An arginine in a loop of the target, an inhibitor I9 domain-containing protein from Hypocreomycetidae, is the most distinctive residue of the site considered here, offering a binder both a charged side chain and its backbone. Nearby lie a short strand and a helix bearing a tryptophan. The binder is a 79-residue minibinder. All structures and effects on binding described below are inferred by computation, and none has been observed experimentally.

Target sequence: MHALPILSLTILADALLNPFQFPTVPISTMTDRKKIIYTFDGIEEWQKLNHTVTVIVKEDTGSESWISDRALPPTSHPPPLTLGGIQKLQDLDGVIVKEVVEEK

Starting binder sequence: MSEERRREFYEYIENSELFTEEEKEILLRILREGGKLSKEEFRKLKREAYEVLRNIELVPAEEANEYMSFVVEVFREAQ

Folding the sequences together gives this model.
């Protein structure tokens, strides 16, 4: 756990108090979210990692639930995640993350 | 696996609304035959079971995880 909640509150407060500093903050990097799906290399990886993945996704999205298929192991369709959340998932050996590209 | 534990699995599978009849049949076959198979034969049965049990129906993730947990428990207990 590297993020400090107090630092996050401070950043929010700064944005409200100092609007002239908006252009220099890469806000898009902090708020950009990508639609992804995730699954696991196999059943053993799911057993080892599913709880951790679930916690990461809940904390990143604020959502307590999302949809999944009933594959073995399941493929899950969480709400869009920040780049930081996606990186945390990709850092877990045995978790497969795929970005969903909207093509029409 | 004890006979009492095996009977509990049979009853749960037979009465479950989570599984289609084809899914019930493969799970029951795993429980019946799994202890009689070599490791390689059991691995092949598990692969066969995965094809039957794989399901694209979208459900809340908690339900998918419960389904997965039960399937894993059947495989583990059948060995």
């Amino acid at each position: 756990m590297h993020a400090l909640p107090i630092l996050s509150l401070t950043i929010l407060a700064d944005a409200l108090l100092n609007p002239f500093q908006f252009p220099t903050v890469p806000i898009s990097t902090m708020t950009d979210r990508k639609k992804i799906i995730y699954t696991f290399d196999g059943i053993e990886e799911w057993q080892k990692l599913n709880h951790t993945v679930t916690v990461i996704v809940k904390e990143d999205t604020g959502s307590e639930s999302w949809i999944s298929d009933r594959a073995l192991p399941p493929t899950s369709h969480p709400p869009p995640l920040t780049l930081g959340g996606i990186q945390k998932l990709q850092d877990l050996d045995g978790v497969i993350v795929k970005e969903v590209v909207e093509e029409k | 696996m004890s006979e009492e534990r095996r009977r509990e699995f049979y009853e749960y599978i037979e009465n479950s609304e989570l599984f289609t009849e084809e899914e019930k049949e493969i799970l029951l076959r795993i429980l019946r035959e799994g202890g009689k198979l070599s490791k390689e034969e059991f691995r092949k049965l598990k692969r066969e079971a995965y094809e039957v049990l794989r399901n694209i129906e979208l459900v809340p993730a908690e339900e998918a995880n419960e389904y997965m947990s039960f399937v894993v428990e059947v495989f583990r207990e059948a060995q």

In the starting model, the binder's loop and strand from Asn55 to Val59 run alongside the target's Ile67 to Arg70, while its fourth helix faces the target's Ile43, Trp46, Leu72 and Pro74. Each step applies substitutions to the template, the best design so far. Substituted residues always belong to the binder.

The first step, Leu18 to Trp, is predicted to be neutral, and the template stands. This loop residue hydrogen-bonds to the target's Arg70 through its backbone both before and after, so the larger side chain appears to add nothing.

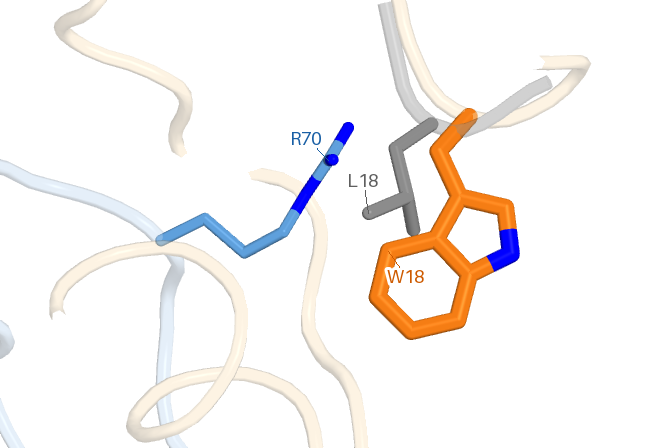
Leu18 to Trp near the target's Arg70, with the old side chain in gray, the new one in orange and target residues in blue. Dashes in these pictures mark polar contacts in a single prediction; some don't hold up in repeat predictions, and the text doesn't count them.

Ala61 to His, at the start of the fourth helix, scores level with the template and is not kept. Histidine preserves alanine's backbone pairing and contact with the target's Trp66. It also touches the target's Ser65 and hydrogen-bonds to the Trp66 backbone, with no evident benefit.

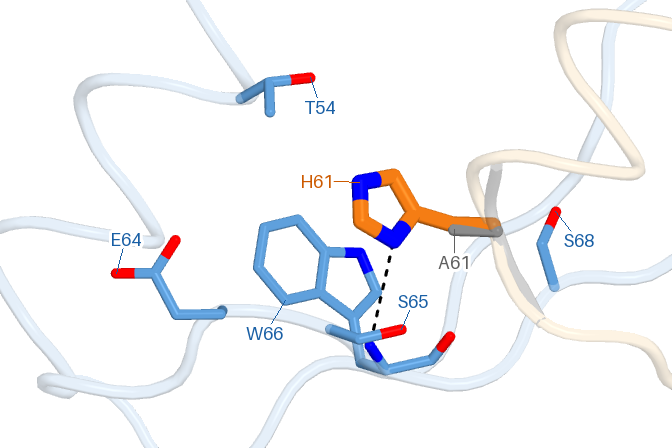
Ala61 to His, with the target's Ser65 and Trp66.

Phe19 to Ile, Leu28 to Arg, Ala61 to Gln and Met68 to Ala together score far above the template and replace it. Positions 19 and 28 have no lasting contact with the target. Gln61 makes the contacts that histidine made and also hydrogen-bonds to the target's Ser65. Ala68 stays against the target's Trp46 and Pro74 but gives up methionine's reach to Ile43, Leu72 and Pro73. Elsewhere, the binder's Asn55 and Glu57 gain backbone hydrogen bonds with the target's Ala71 and Arg70, respectively. A smaller residue at 68 may let the two backbones settle together, although no single substitution can be credited.

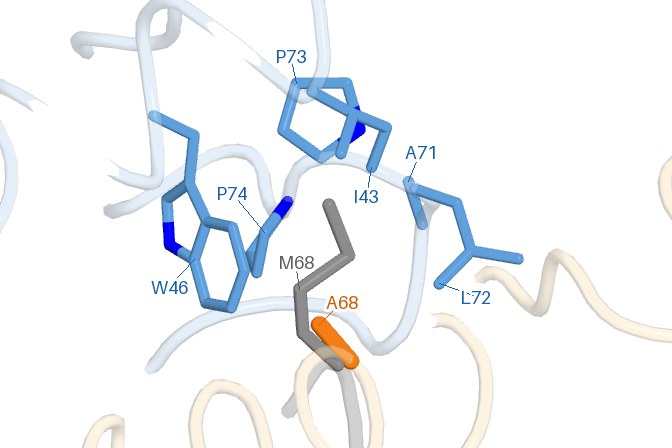
Met68 to Ala, with the target's Ile43, Trp46, Leu72, Pro73 and Pro74.

The combination of Tyr50 to Val, Asn55 to Asp, Val59 to Tyr and Asn65 to Trp is predicted to be strongly deleterious. Valine, in the third helix, scarcely reaches the target's Leu72, against which tyrosine rested. Asp55 forms a salt bridge with the target's Arg70 but loses the backbone bonds to Arg70 and Ala71, and the binder's Glu57 loses its hold on that arginine. Tyr59 keeps valine's contacts. Trp65 spreads over more of the target and finds new polar partners, yet forfeits asparagine's hydrogen bonds to the target's Trp46 and Asn50. The added surface apparently cannot make up for these losses.

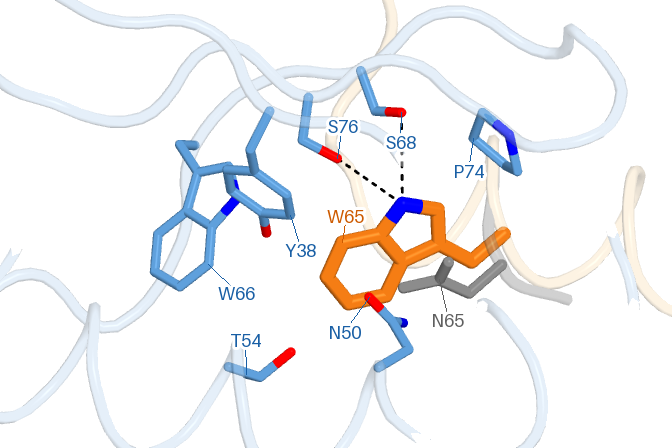
Asn65 to Trp, with the target's Asn50, Thr54, Trp66, Ser68, Pro74 and Ser76.

Asn65 to Gln with Ala68 to Arg scores far below the template. No reliable binding arrangement emerges, so the new contacts are unknown. Both original residues lie against the target's Trp46, and longer side chains may crowd that face of the helix.

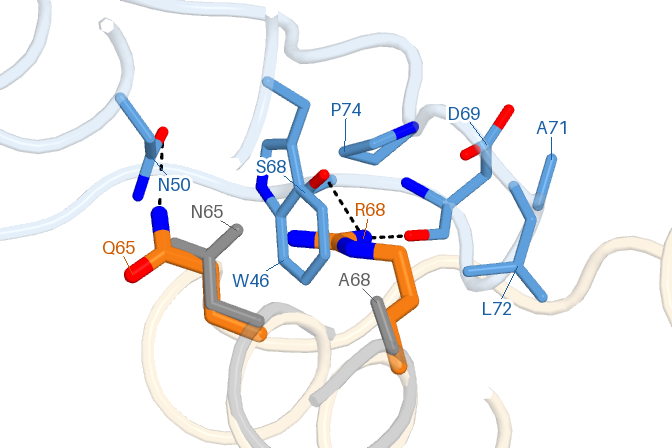
Ala68 to Arg and Asn65 to Gln, with the target's Trp46, Asn50, Leu72 and Pro74.

Glu23 to Asp, in the second helix, is predicted to be highly deleterious. In the template, the glutamate forms a salt bridge with the target's Arg70. Aspartate has the same charge but is shorter by a methylene group and hardly meets the arginine. The backbone bonds from the binder's Asn55 to Ala71 and Glu57 to Arg70 also disappear, suggesting that the longer acid helps hold this target loop in place.

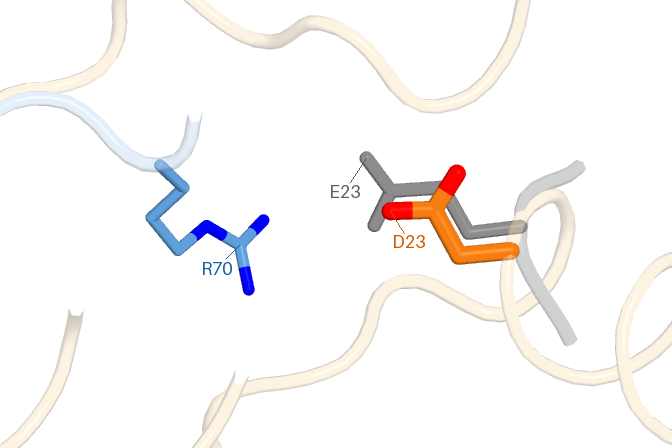
Glu23 to Asp, with the target's Arg70.

A variant carrying Asn55 to His, Glu57 to Val, Leu58 to Ile and Gln61 to Glu scores well below the template. His55 loses the backbone pairing with the target's Arg70 and Ala71, and Val57 keeps its backbone bond but cannot form a salt bridge. Ile58 lies against the target's Ile67 and Asp69, as leucine did. Glu61 retains backbone pairing with the target's Trp66 but lacks glutamine's additional hydrogen bonds there and to Ser65, plausibly because a carboxylate cannot donate them. Any of these losses may contribute.

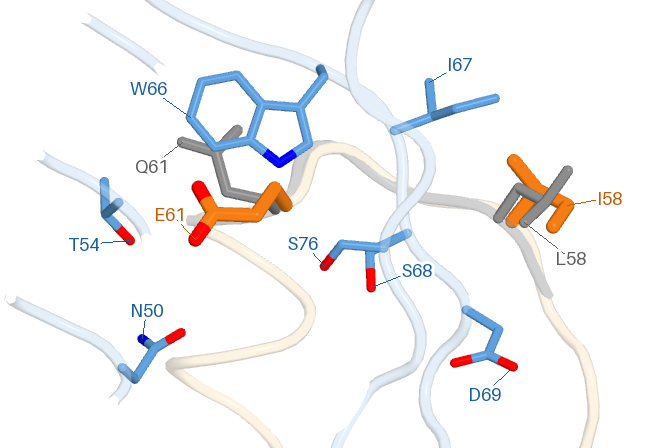
Gln61 to Glu and Leu58 to Ile, with the target's Trp66, Ile67, Ser68 and Asp69.

Gln61 to Pro alone is also predicted to be strongly deleterious. Proline still touches the target's Trp66, but all hydrogen bonds from this position vanish, and backbone pairing at the target's Arg70 and Ala71 is partly lost. Having no backbone NH, proline probably cannot continue the pairing that the other residues tried here maintain.

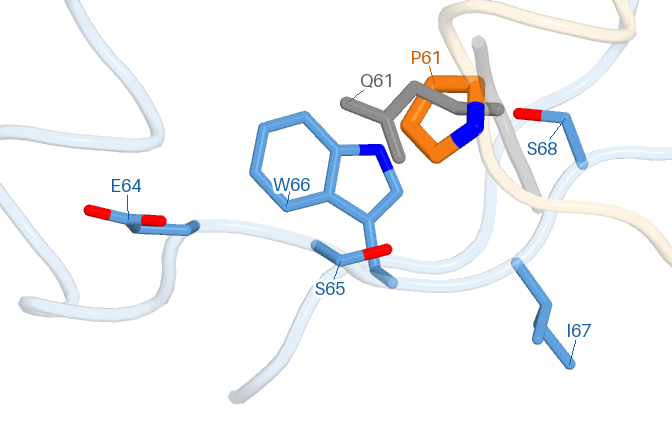
Gln61 to Pro, with the target's Ser65 and Trp66.

Leu18 to Asp, Leu53 to Arg, Ala68 to Val and Val71 to Ile jointly score far below the template. Asp18 exchanges leucine's packing against the target's Arg70 for a backbone hydrogen bond, and Arg53 loses leucine's faint contact with the target. In the fourth helix, Ile71 still meets the target's Leu72, while Val68 extends to Arg70 and Leu72. The binder's Asn55, however, detaches from Arg70 and Ala71. Either bulk at 68 or charge at 53 could have displaced it.

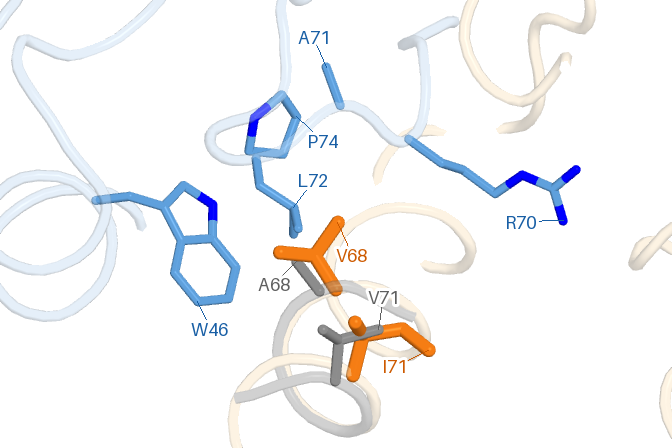
Ala68 to Val and Val71 to Ile, with the target's Trp46, Arg70, Leu72 and Pro74.

Glu14 to Asp with Glu57 to Gln is predicted to be beneficial, and this variant becomes the template. Position 14, in the first helix, makes no steady contact with the target in either form. Gln57 keeps the backbone bond with the target's Arg70 and replaces the salt bridge with a neutral hydrogen bond. Since the binder's Glu23 already supplies a countercharge, a second acid may be unnecessary, but the contacts do not establish which substitution brings the gain.

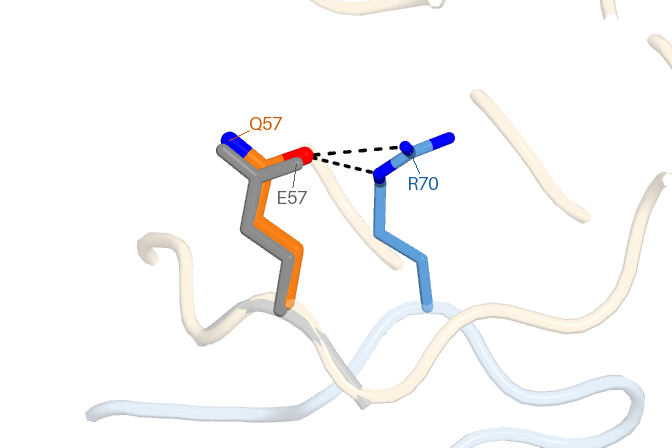
Glu57 to Gln, with the target's Arg70.

Leu18 to Arg, Glu23 to Phe, Val59 to Ser and Ala68 to Gly are together predicted to be severely deleterious. The binder can no longer be placed with confidence. Chemically, the set removes the acid paired with the target's Arg70, puts a positive charge nearby and trims the nonpolar support from position 59. Glycine may also loosen the fourth helix. These possible causes cannot be separated.

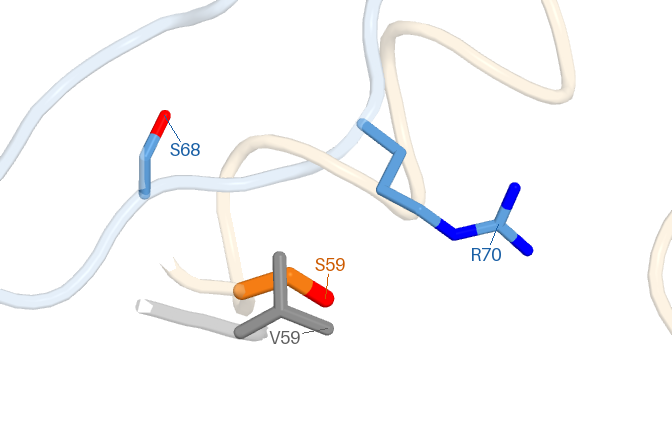
Val59 to Ser, with the variant laid onto the earlier design's pose beside the target's Ser68 and Arg70.

With Tyr50 to Glu, Arg54 to Tyr, Leu58 to Met and Ala64 to Met, the design scores far below the template. Its position on the target is again uncertain. Glutamate would be a poor replacement for the ring that covers the target's Leu72, and methionine may not fit where Ala64 meets the target's Pro74. The effects at 54, previously a marginal contact, and at 58 in the strand are unresolved.

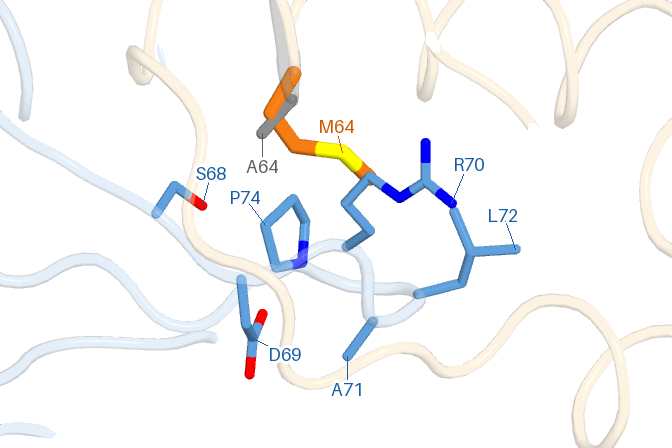
Ala64 to Met, with the target's Arg70, Leu72 and Pro74.

The single substitution Leu53 to Glu is predicted to be very deleterious. This third-helix leucine only grazes the target's Arg70 and Leu72, and glutamate makes no stable contact. Yet the binder's Asn55 loses its hold on Arg70 and Ala71, as it did in the variant containing Arg53. The same loss with either charge suggests that leucine's nonpolar side chain supports the adjoining binder loop.

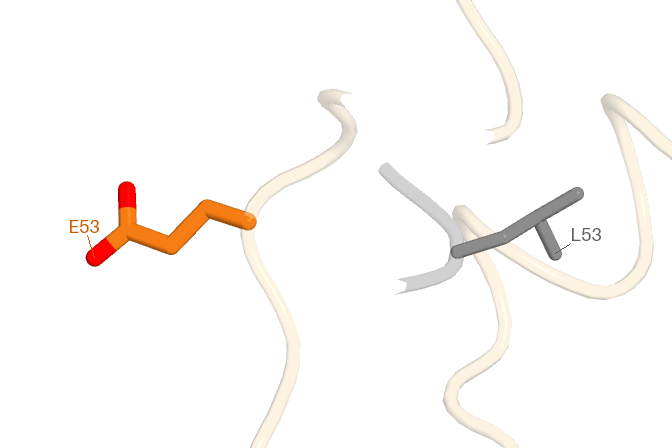
Leu53 to Glu, with the old binder laid onto the new pose and no target residue near enough to draw.

Asn55 to Arg scores well below the template. The new arginine retains a backbone bond with the target's Arg70 but brings like charges together and loses the bond to Ala71. The binder's Gln57 loses its backbone bond to Arg70, and its Tyr67 leaves the target's Leu72. Repulsion may contribute, but the Asp55 and His55 variants also lacked the Ala71 bond, so asparagine may particularly suit the shape of this loop.

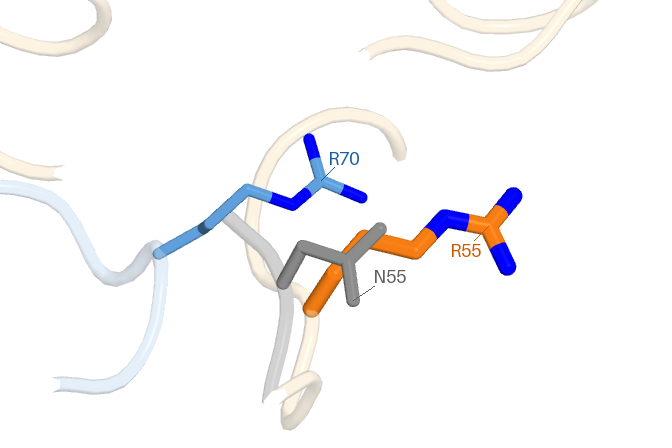
Asn55 to Arg, with the target's Arg70.

At the neighbouring loop position, Arg54 to Asn scores above the template and is carried forward. Arginine made only glancing contact with the target's Arg70, Ala71 and Leu72. Asparagine sits against Ala71 and hydrogen-bonds to the backbone of Leu72. A short amide appears better matched to this exposed backbone, and removing a positive charge near Arg70 may also help.

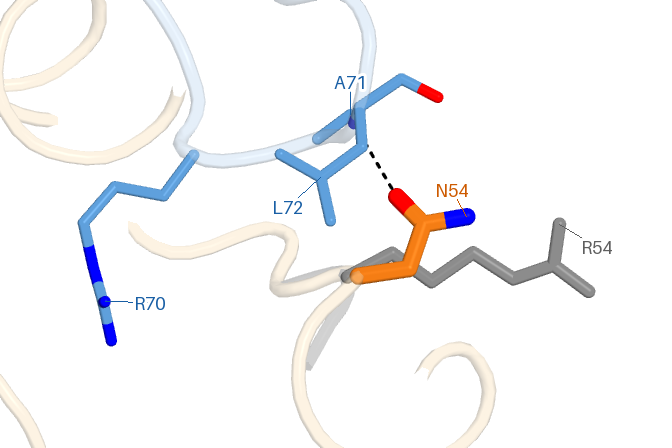
Arg54 to Asn, with the target's Arg70, Ala71 and Leu72.

Val59 to Gln is predicted to be strongly deleterious. Valine pairs through its backbone with the target's Ser68 and leans against Arg70, whereas the variant yields no dependable model of the complex. The Ser59 variant was similarly unresolved, while the Tyr59 variant kept these contacts despite its low score. The position may therefore need a largely nonpolar residue that favours strand structure.

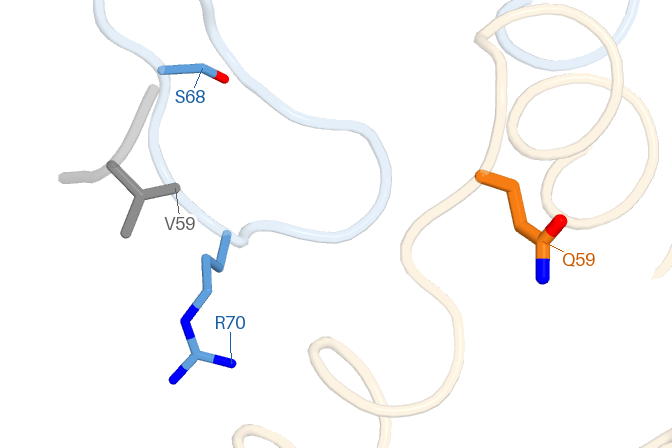
Val59 to Gln, with the variant laid onto the earlier design's pose beside the target's Ser68 and Arg70.

Combining Leu18 to Trp, Gln61 to Ser, Tyr67 to Glu and Val71 to Tyr gives a design that scores far below the template. Trp18 hydrogen-bonds through its backbone to the target's Arg70 in place of leucine's packing. Ser61 keeps its bonds to the target's Trp66 but no longer reaches Ser65. Tyr71 still touches the target's Leu72, whereas Glu67 abandons the contacts tyrosine made with Arg70 and Leu72. The binder's Asn55 also disengages. Loss of the ring at 67 is a plausible cause, though it is not tested alone.

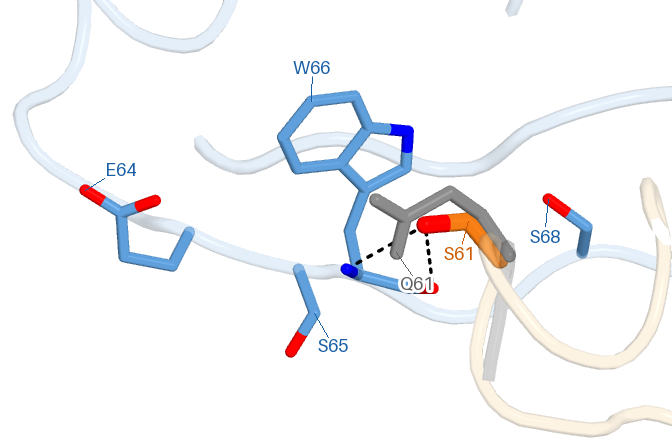
Gln61 to Ser, with the target's Ser65 and Trp66.

Gln57 to Arg with Leu58 to His is predicted to be highly deleterious. The model gives no trustworthy placement of the binder. Arginine would put a positive charge where glutamine bonded to the target's Arg70, and histidine would bring a polar ring to the place where leucine lay against the target's Ile67 and Asp69. Either could upset the strand pairing.

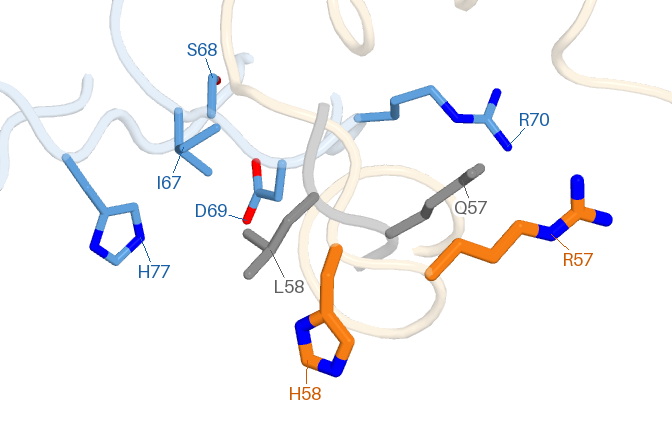
Gln57 to Arg and Leu58 to His, with the variant laid onto the earlier design's pose beside the target's Ile67, Asp69 and Arg70.

The best design overall is the template established by Arg54 to Asn. It also carries Glu14 to Asp, Phe19 to Ile, Leu28 to Arg, Glu57 to Gln, Ala61 to Gln and Met68 to Ala. It scores far above the starting design, and its interface is predicted with confidence.

Final binder sequence: MSEERRREFYEYIDNSELITEEEKEILRRILREGGKLSKEEFRKLKREAYEVLNNIQLVPQEEANEYASFVVEVFREAQ

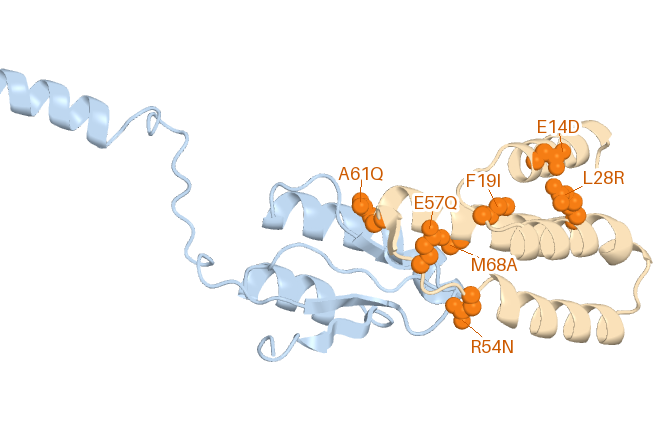
The final complex, with the target in pale blue, the binder in pale orange and side chains that differ from the start as orange spheres.

The predictions favour a binder that pairs its backbone with the target's Trp66, Ser68, Arg70 and Ala71, through positions 61, 59, 57 and 55. Around the target's Arg70, they favour an acid long enough to reach it, Glu23, and neutral amides at 54, 55 and 57. Nonpolar Leu53, Leu58 and Val59 appear to support this arrangement, and Gln61 adds hydrogen bonds at its far end. The target's Leu72 is covered by the binder's Tyr50, Tyr67 and Val71, and its Ile43 by Val72. Facing the target's Trp46 and Pro74, the preferred residues are small, with alanine at 64 and 68 and a hydrogen-bonding asparagine at 65, although this preference rests on combined substitutions. The predictions most clearly disfavour a shorter acid at 23, glutamate at 53, arginine at 55, glutamine at 59 and proline at 61. More tentatively, they argue against other positive charges near the target's Arg70 and against extra bulk opposite its Trp46 and Pro74.